# Substitutions in an antibody Fv against a peptidase

Target peptidase: MIKSFGHRALKRLYEQDDGSRLPQDMVPRIAAILAALDSAGSPQDLDRPSLRLHPLKGKRQGKWAVTVRANWRITFSMSDGNAFDVDFEDYH

Starting Fv, numbered sequentially along each chain: VH: EVQLVESGGGLVQPGGSLRLSCAASGFTFDVYSDHWVRQAPGKGLEWVGALRSSGTIHYNSNLKSRFTISRDTSKNTVYLQMNSLRAEDTAVYYCARSQATGGPNRLEYWGQGTLVTVSS VL: DIQMTQSPSSLSASVGDRVTITCRASESILVVVSWYQQKPGKAPKLLIYNAKRLQSGVPSRFSGSGSGTDFTLTISSLQPEDFATYYCKQTYSNIRTFGQGTKVEIK

Folding the sequences together gives this model.
């Protein structure tokens, strides 16, 4: 289950089915990644080639990232089969 | 306690028009998407279109030019306007509602359907 | 549009059998598949969403699996009330599509 969000537009898409505040060409893939997080028991359940799952380091240790497209990523942490602090970021 | 009730089905001639209604009642959540799904006699399910909570509408590619989905929130009702009807539009038309929680991947609530027959 | 191809189109089975129905997407859709049961003269009923999540009130003999393009609905021990037609549906695209259906009949 997704328990918390760090990004208002992701929360709006997940809770309200309203992707109007996100890049429109990315909305279907973002929604699919949120569905995968909702169903995941661990970060490894998102270990698909197209997602490029990887752990984050430093101050963000304990978080994971998957690729939406290009430099855009969804980041999250997981505990006991739940996802937390789900965020949407542009890495340059 | 929750219900979706379709109405407005019936016999119509080819080239005619018909408006279906889907009345919703008993829902405690106020964020949802509404879908139309049809099923021709003896055939499988075919998605017609959806009206998302944002107001965005998506249509089956083959029906887009002839079908329009709309909502009257004051009446808790979603509509399907069907124009230029053809024999292949003969089907039971269901409305379905997707609760927003957990994303719009599921059609959790269904009406019992209304039959549209397009025949001379 | 994303095509969903179900296999088999129909099957005959006995009470107690393990039944497996597959659904293949024409492109990768991660996990955004739902499964529906429909009995004659009735509206469809949601069974599984997000490939493997069991809908509230659905018996635990139903399970789903898969990711990417290949998805499976399994009934671990078929019961008399499970004779129905089953449909998969993808929601990866804004334009939703159903599979053509799989009819499960009594042997």
């Amino acid at each position: 289950m997704i328990k918390s969000f760090g990004h208002r537009a992701l929360k709006r898409l997940y809770e309200q089915d309203d992707g109007s505040r996100l890049p429109q060409d990315m909305v279907p893939r973002i929604a699919a990644i949120l569905a995968a997080l909702d169903s995941a028991g661990s970060p490894q359940d998102l270990d698909r080639p197209s997602l490029r799952l990887h752990p984050l380091k430093g101050k963000r240790q304990g978080k994971w990232a998957v690729t939406v497209r290009a430099n855009w990523r969804i980041t999250f942490s997981m505990s006991d089969g739940n996802a937390f602090d789900v965020d949407f970021e542009d890495y340059h | 306690e929750v219900q979706l009730v379709e109405s407005g089905g019936g016999l119509v001639q080819p080239g005619g028009s018909l408006r279906l209604s889907c009345a919703a009642s008993g829902f405690t959540f106020d964020v949802y998407s509404d879908h139309w799904v049809r099923q021709a006699p003896g055939k499988g399910l075919e998605w017609v279109g959806a009206l998302r909570s944002s107001g965005t509408i998506h249509y089956n590619s083959n029906l887009k030019s002839r079908f329009t989905i709309s909502r009257d929130t004051s009446k808790n009702t979603v509509y399907l306007q069907m124009n230029s009807l053809r024999a292949e539009d003969t089907a039971v038309y269901y409305c379905a509602r997707s609760q927003a929680t957990g994303g719009p991947n599921r059609l959790e609530y269904w009406g019992q359907g209304t039959l549209v027959t397009v025949s001379s | 549009d994303i095509q969903m191809t179900q296999s088999p189109s129909s099957l005959s089975a006995s009470v107690g059998d393990r039944v497996t129905i597959t659904c293949r997407a024409s492109e990768s859709i991660l996990v955004v598949v739902s499964w529906y049961q429909q009995k004659p003269g009735k509206a469809p009923k949601l069974l599984i969403y997000n490939a493997k999540r069991l809908q509230s009130g659905v018996p635990s003999r139903f399970s789903g699996s898969g990711s990417g393009t290949d998805f499976t609905l399994t009934i671990s021990s078929l019961q008399p009330e499970d004779f129905a037609t089953y449909y998969c549906k993808q929601t990866y695209s804004n334009i939703r599509t159903f599979g053509q259906g799989t009819k499960v009949e009594i042997k």

All structures and binding changes described here were predicted by computation, not measured.

## VL Leu30→Glu and Arg53→Leu

VL Leu30, in CDR-L1, lay against target Ala32, Ile33 and Leu51, while VL Arg53, in CDR-L2, formed a salt bridge and a hydrogen bond with target Asp38. The Glu30/Leu53 candidate was predicted to bind far worse and was dropped. It had no reliable pose. Placing a charge on a hydrophobic patch and removing an ion pair could each have hurt.

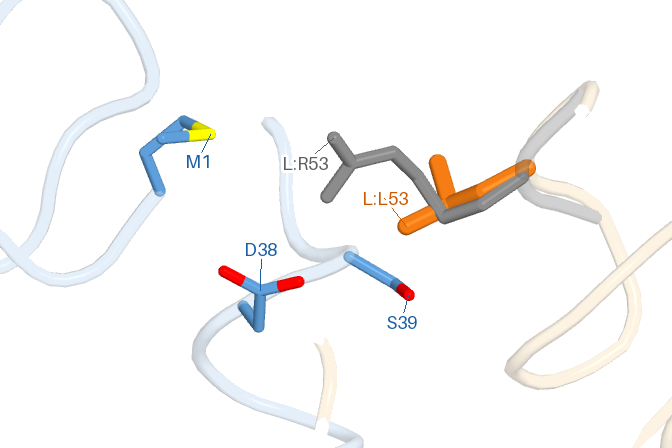
VL Arg53→Leu, overlaid on the earlier pose near target Asp38 and Ser39, with the old side chain gray, the new one orange and target residues blue. Only one of the repeated predictions is pictured each time, with dashes for its possible hydrogen bonds; some don't hold up in repeat predictions, and the text doesn't count them.

## VL Asn50→Leu and Tyr92→Met

VL Asn50 touched target Ala35 and hydrogen-bonded through its backbone to target Ser39. VL Tyr92, in CDR-L3, rested on target Ala32. With leucine and methionine there, predicted binding fell far behind that of the working design, still the starting Fv. The pose was too uncertain to show why.

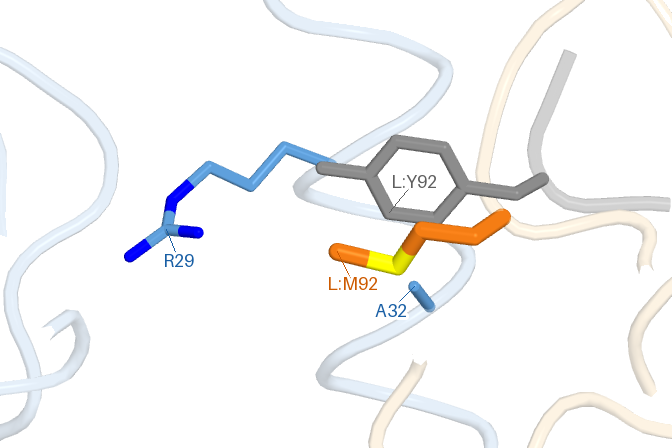
VL Tyr92→Met beside target Arg29 and Ala32.

## VH Ser53→His and VL Asn50→Ser

VH Ser53, in CDR-H2, hydrogen-bonded to the backbone of target Gln16 and Asp17, and VL Asn50 met target Ala35 and Ser39. When histidine and serine were modeled, the complex was destabilized, and both were discarded. No dependable pose emerged, though a ring may fit poorly so close to the target's backbone.

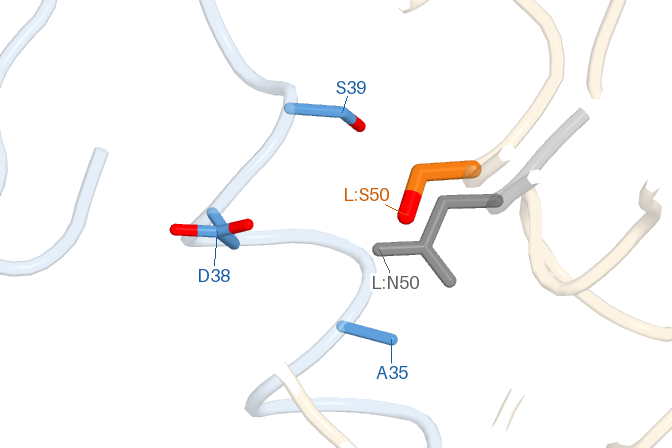
VL Asn50→Ser near target Ala35, Asp38 and Ser39.

## VH Ala100→Gly, Gly102→Ser and VL Val32→Ala

In CDR-H3, VH Ala100 contacted target Gln16 and VH Gly102 grazed target Tyr14. VL Val32 sat against target Ala32. With all three substitutions, the Fv was expected to bind much less tightly, so none was kept. Its placement was unresolved, but trimming two side chains plausibly removed useful packing.

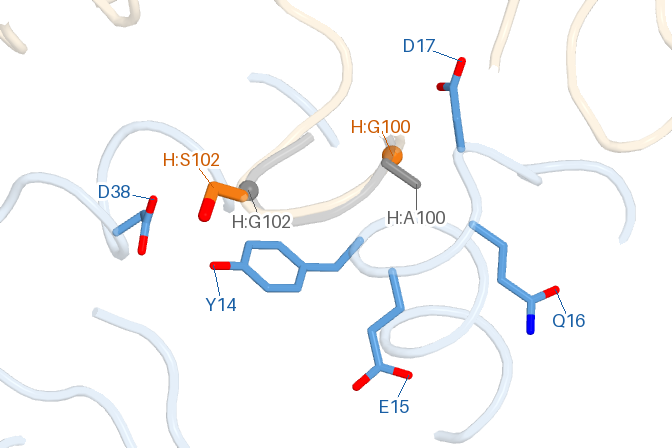
VH Ala100→Gly and Gly102→Ser near target Tyr14, Gln16 and Asp38.

## VH Ser53→Asn and Pro104→Asn

VH Ser53 bonded to the backbone of target Gln16 and Asp17, while VH Pro104 leaned on that aspartate. The double-asparagine candidate was predicted to bind better and became the working design.

VH Asn53 retained the bond to Gln16, and VH Asn104 hydrogen-bonded to Asp17. VH Thr101 gained a bond to the backbone of target Glu15, VH Ala100 shifted toward Asp17, and VL Tyr92 reached target Arg29, although VL bonds to target Ser39 were lost. An amide can donate a hydrogen bond to a carboxylate, which proline cannot. That may have helped, but neither substitution was tested alone.

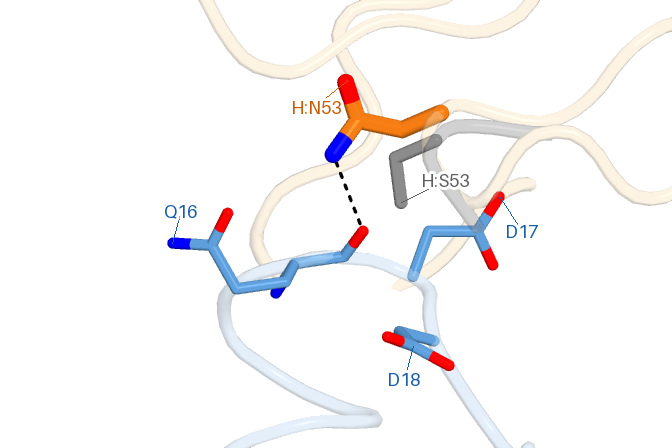
VH Ser53→Asn beside target Gln16, Asp17 and Asp18.

## VH Ser33→Ala, Ala100→Arg and Gly102→Thr

VH Ser33, in CDR-H1, brushed target Asp17, which VH Ala100 also touched. VH Gly102 shared a backbone hydrogen bond with target Tyr14. The candidate's predicted binding trailed that of the working design, which stayed unchanged.

VH Arg100 found no steady partner, and VH Ala33 and Thr102 only skimmed the target. The bonds to target Tyr14 and Glu15 disappeared, suggesting a displaced CDR-H3 that a new salt bridge between VL Lys52 and target Asp45 could not offset.

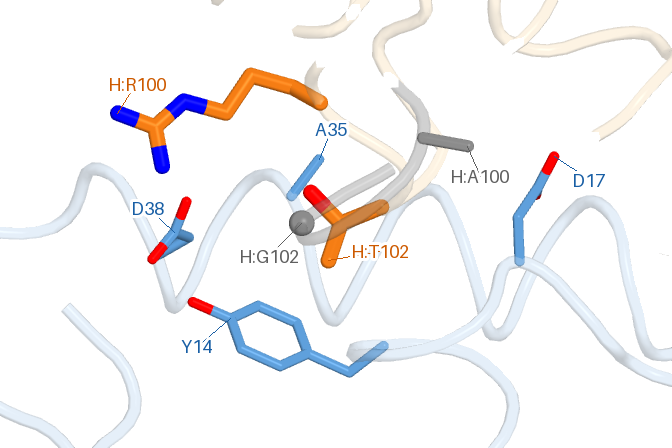
VH Gly102→Thr and Ala100→Arg near target Tyr14, Asp17 and Asp38.

## VH Asn53→Val and VL Leu30→Lys

VH Asn53 bonded to the backbone of target Gln16, and VL Leu30 covered target Ala32, Ile33 and Leu51. Modeling valine and lysine greatly destabilized the complex, and the candidate was rejected. No trustworthy pose remained. Valine's side chain cannot hydrogen-bond, and lysine presumably suited the hydrophobic patch poorly.

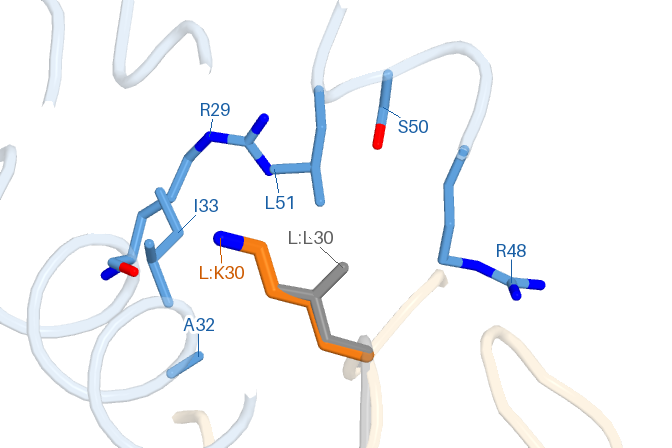
VL Leu30→Lys, overlaid on the earlier pose near target Ala32, Ile33, Arg48 and Leu51.

## VH Ala100→Asn and VL Leu30→Trp

VH Ala100 rested on target Asp17, and VL Leu30 on the same hydrophobic patch. With asparagine and tryptophan, the Fv was expected to bind far less tightly, so both were set aside. The pose was uncertain, leaving crowding by the larger side chains as only a possible cause.

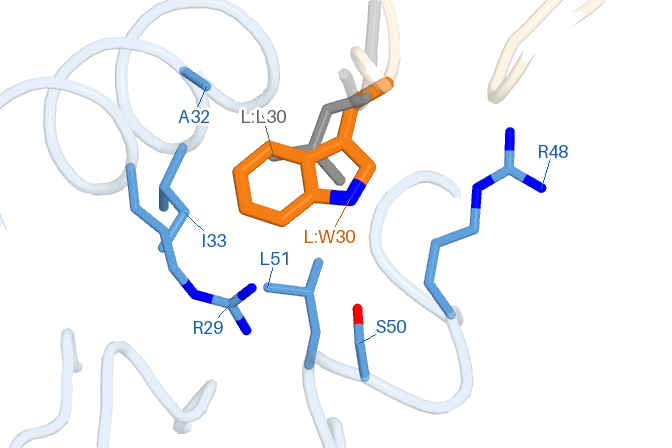
VL Leu30→Trp near target Ala32, Ile33 and Leu51.

## VH Val31→His and Ser54→Arg

VH Val31 contacted target Gln16, and VH Ser54 contacted target Asp18. The His31/Arg54 candidate was predicted to bind better and became the working design.

VH His31 stayed against Gln16, where a polar ring may suit the amide better than valine did. VH Arg54 formed a salt bridge with Asp18 but also approached the like charge of target Arg12, so its net value was unclear. VH Ala100 returned to Gln16, and VH Thr101 added a bond between its own backbone and that of target Glu15.

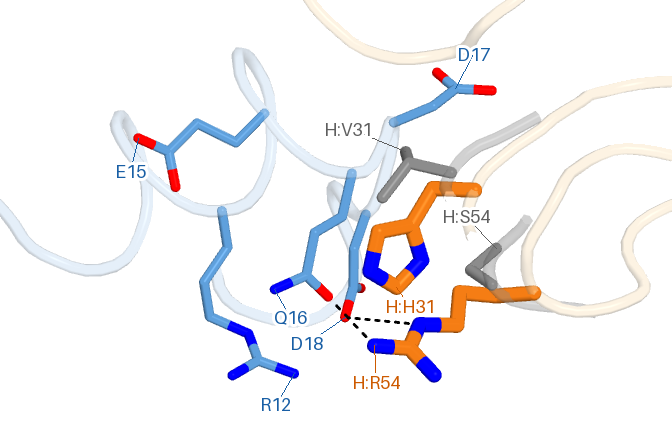
VH Ser54→Arg and Val31→His near target Arg12, Gln16 and Asp18.

## VH Arg52→Met, Thr101→Ile and VL Asn50→Asp

VH Arg52 formed a salt bridge with target Asp17, VH Thr101 hydrogen-bonded to target Glu15, and VL Asn50 now only grazed target Ala35 and Ser39. Predicted binding lagged far behind the working design's, and all three substitutions were dropped.

VH Met52 hardly reached Asp17, and VH Ile101 traded the Glu15 bonds for contact with target Tyr14. VL Asp50 bonded to Ser39, apparently too little to repay the lost polar contacts.

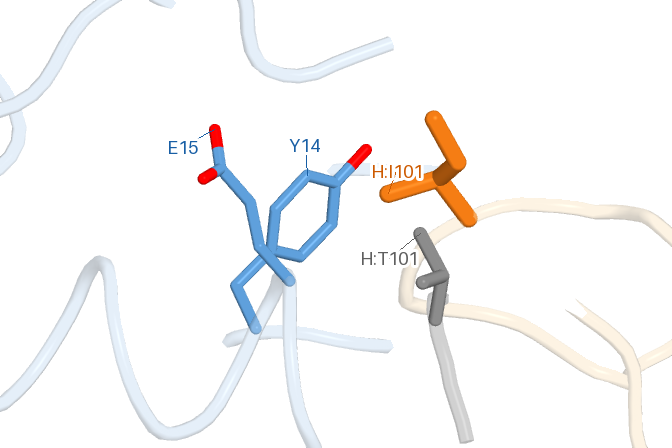
VH Thr101→Ile beside target Tyr14 and Glu15.

## VH Ala100→Thr and VL Asn50→Arg

VH Ala100 touched target Gln16, while VL Asn50 made only glancing contact. When threonine and arginine were modeled, the complex was strongly destabilized, so neither was retained.

VH Thr100 contacted target Gln16 and Asp17, and VL Arg50 formed a salt bridge with target Asp38. VH Thr101 lost a bond to target Glu15, but the contacts did not explain so large a decline.

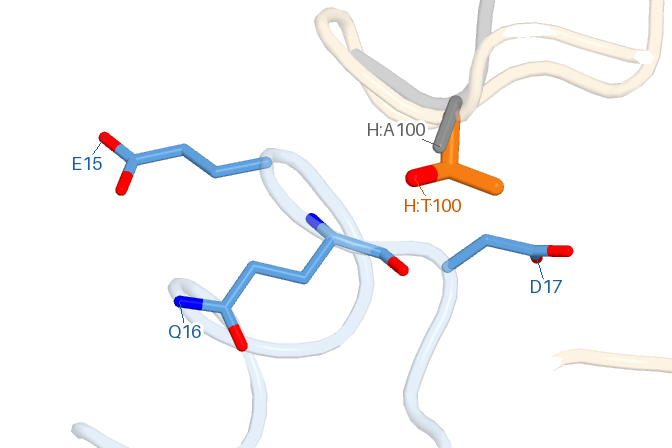
VH Ala100→Thr near target Glu15, Gln16 and Asp17.

## VH Ser33→Lys and Gly103→Tyr

VH Ser33 had no steady partner, and VH Gly103 brushed target Tyr14. With lysine and tyrosine, the Fv was expected to bind much less tightly, and the working design stood.

VH Tyr103 reached target Ala31 and Ala35. VH Lys33 paired with target Asp17, while VH Arg52 switched to target Asp18 and VH Asn53 lost its bond to target Gln16. The new salt bridge seemed to come at the expense of an existing network.

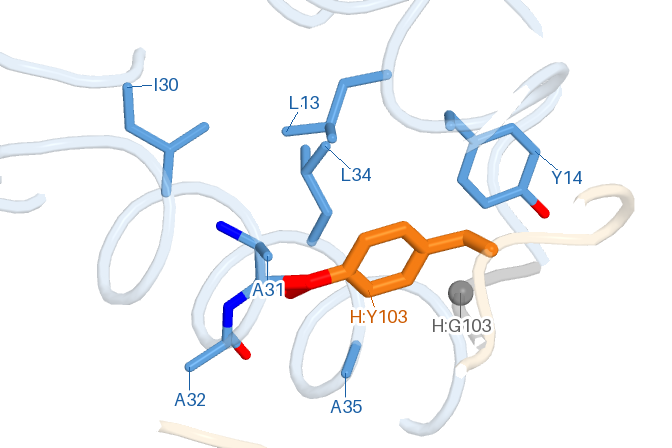
VH Gly103→Tyr near target Tyr14, Ala31 and Ala35.

## VH Ala100→Pro and VL Val32→Ala

VH Ala100 lay against target Gln16, and VL Val32 against target Ala32. The Pro100/Ala32 candidate was predicted to bind far worse and was discarded.

VH Pro100 only skimmed the target, VL Ala32 had no steady contact, and VH Thr101 lost a bond to target Glu15. Looser packing probably outweighed new hydrogen bonds from VH Ser33 to target Asp17 and from VL Tyr92 to target Arg29.

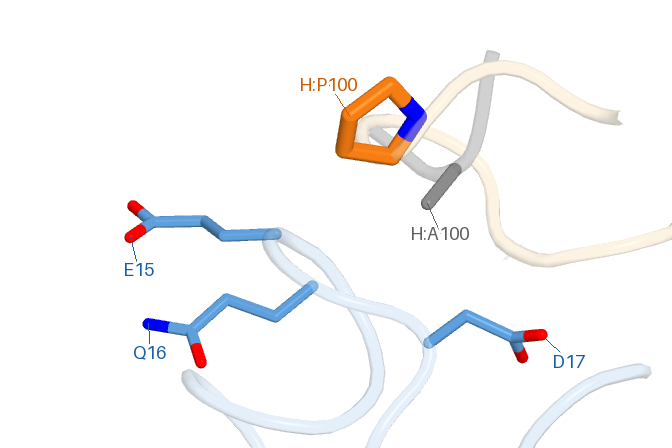
VH Ala100→Pro near target Glu15, Gln16 and Asp17.

## VH Gly102→Phe and VL Leu30→Met

VH Gly102 bonded through its backbone to target Tyr14, and VL Leu30 covered target Ala32, Ile33 and Leu51. The candidate's predicted binding fell well short of the working design's, and it went no further.

VH Phe102 kept the bond and added packing against Tyr14, while VL Met30 preserved leucine's partners. VH Thr101 lost its bonds to target Glu15, but the contacts gave no clear reason for the size of the drop.

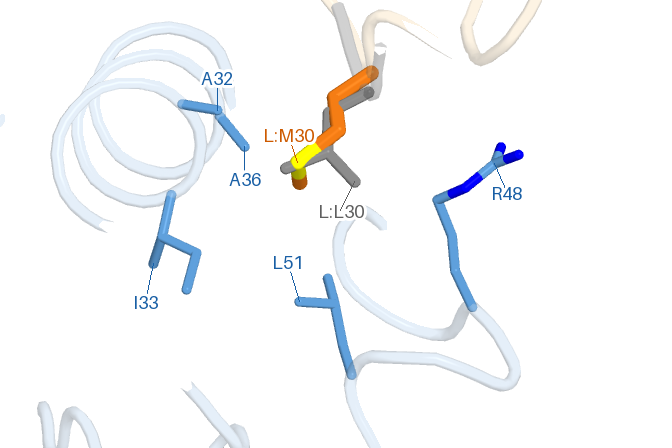
VL Leu30→Met against target Ala32, Ile33 and Leu51.

## VH Gly103→Ala and Asn104→Gln

VH Gly103 grazed target Tyr14, and VH Asn104 hydrogen-bonded to target Asp17. When alanine and glutamine were modeled, the complex was essentially unaffected, so the working design was kept.

VH Ala103 gained contact with target Ala31, while VH Gln104 touched Asp17 without bonding to it. Small gains and losses may have canceled.

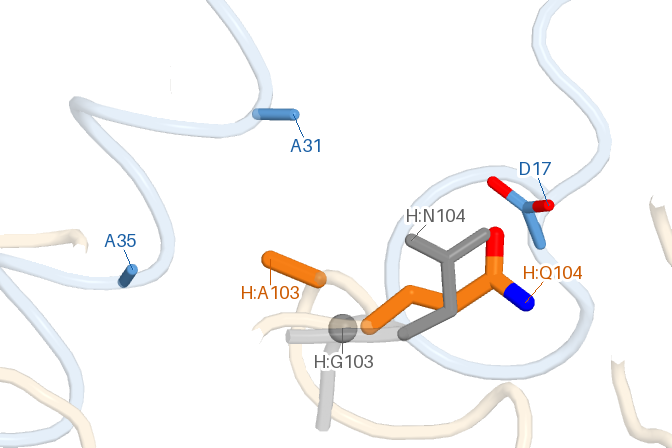
VH Asn104→Gln and Gly103→Ala near target Asp17, Ala31 and Ala35.

## VH Arg54→Ser, Gly102→Arg and VL Val31→Ile

VH Arg54 paired with target Asp18 near target Arg12, VH Gly102 bonded to the backbone of target Tyr14, and VL Val31 touched target Ala35 and Ala36. With these substitutions, the Fv was expected to bind more tightly, and it became the working design.

VH Arg102 kept the backbone bond, lay against Tyr14 and formed a salt bridge with target Asp38. VH Ser54 still touched Asp18, giving up both the ion pair and the nearby like charge, and VL Ile31 covered the same alanines. VH Ser33 gained a bond to target Asp17, while VH Thr101 lost its bonds to target Glu15, which were evidently dispensable here. Arginine's combination of reach and charge plausibly helped, though its contribution was not isolated.

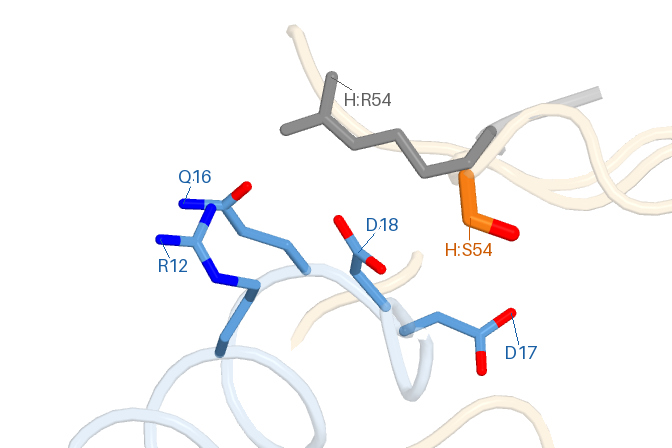
VH Arg54→Ser near target Arg12 and Asp18.

## VH Ser33→His and Arg102→Lys

VH Ser33 hydrogen-bonded to target Asp17, and VH Arg102 engaged target Tyr14 and Asp38. The His33/Lys102 candidate was predicted to bind far worse and was dropped. No reliable pose emerged. Histidine may have crowded Asp17, or lysine may have been a poor stand-in for arginine's flat, multiply bonding tip.

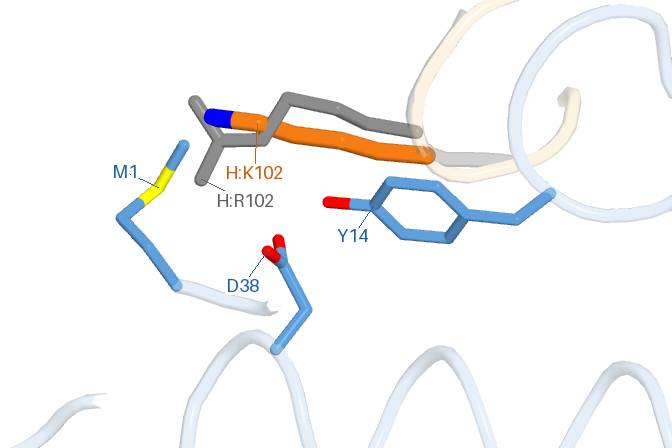
VH Arg102→Lys near target Met1, Tyr14 and Asp38.

## The resulting design and what the target favored

The best design carried VH Val31→His, Ser53→Asn, Gly102→Arg and Pro104→Asn, with VL Val31→Ile. It had a confidently modeled interface and was predicted to bind far better than the starting Fv.

Its sequence: VH: EVQLVESGGGLVQPGGSLRLSCAASGFTFDHYSDHWVRQAPGKGLEWVGALRNSGTIHYNSNLKSRFTISRDTSKNTVYLQMNSLRAEDTAVYYCARSQATRGNNRLEYWGQGTLVTVSS VL: DIQMTQSPSSLSASVGDRVTITCRASESILIVVSWYQQKPGKAPKLLIYNAKRLQSGVPSRFSGSGSGTDFTLTISSLQPEDFATYYCKQTYSNIRTFGQGTKVEIK

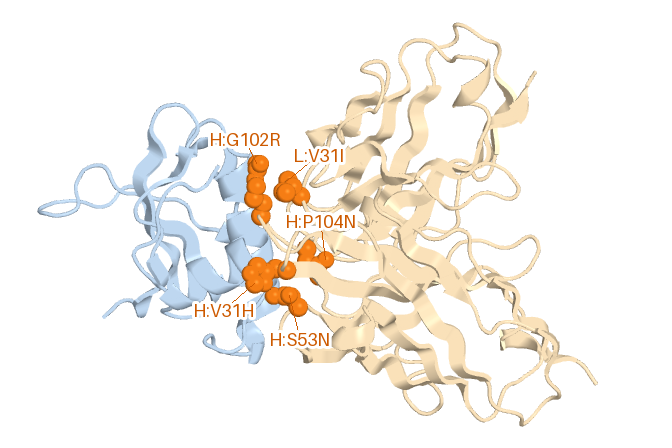
The whole complex, with the target pale blue, the Fv pale orange and side chains that differ from the start as orange spheres.

The predictions favored polar partners along target Tyr14 to Asp18. Target Asp17 took a positive charge from VH Arg52 and hydrogen bonds from VH Ser33 and Asn104. Target Gln16 was met by VH His31, the amide of VH Asn53 and the small VH Ala100. VH Arg102 spanned target Tyr14 and Asp38, while VH Ser54 sufficed beside target Asp18.

On the helical face around target Ala32, Ile33, Ala35, Ala36 and Leu51, the predictions favored medium-sized aliphatic side chains: VL Leu30, Ile31 and Val32. VL Tyr92 covered target Arg29 and Ala32, and framework VL Ser67 hydrogen-bonded to target Arg48.

Every candidate that replaced VH Ser33 or Ala100, or VL Leu30, Val32 or Asn50, lost predicted binding, although each carried other substitutions too. The predictions therefore favored leaving those residues alone, keeping charge and bulk off the hydrophobic patch, and avoiding new salt bridges that displace existing contacts.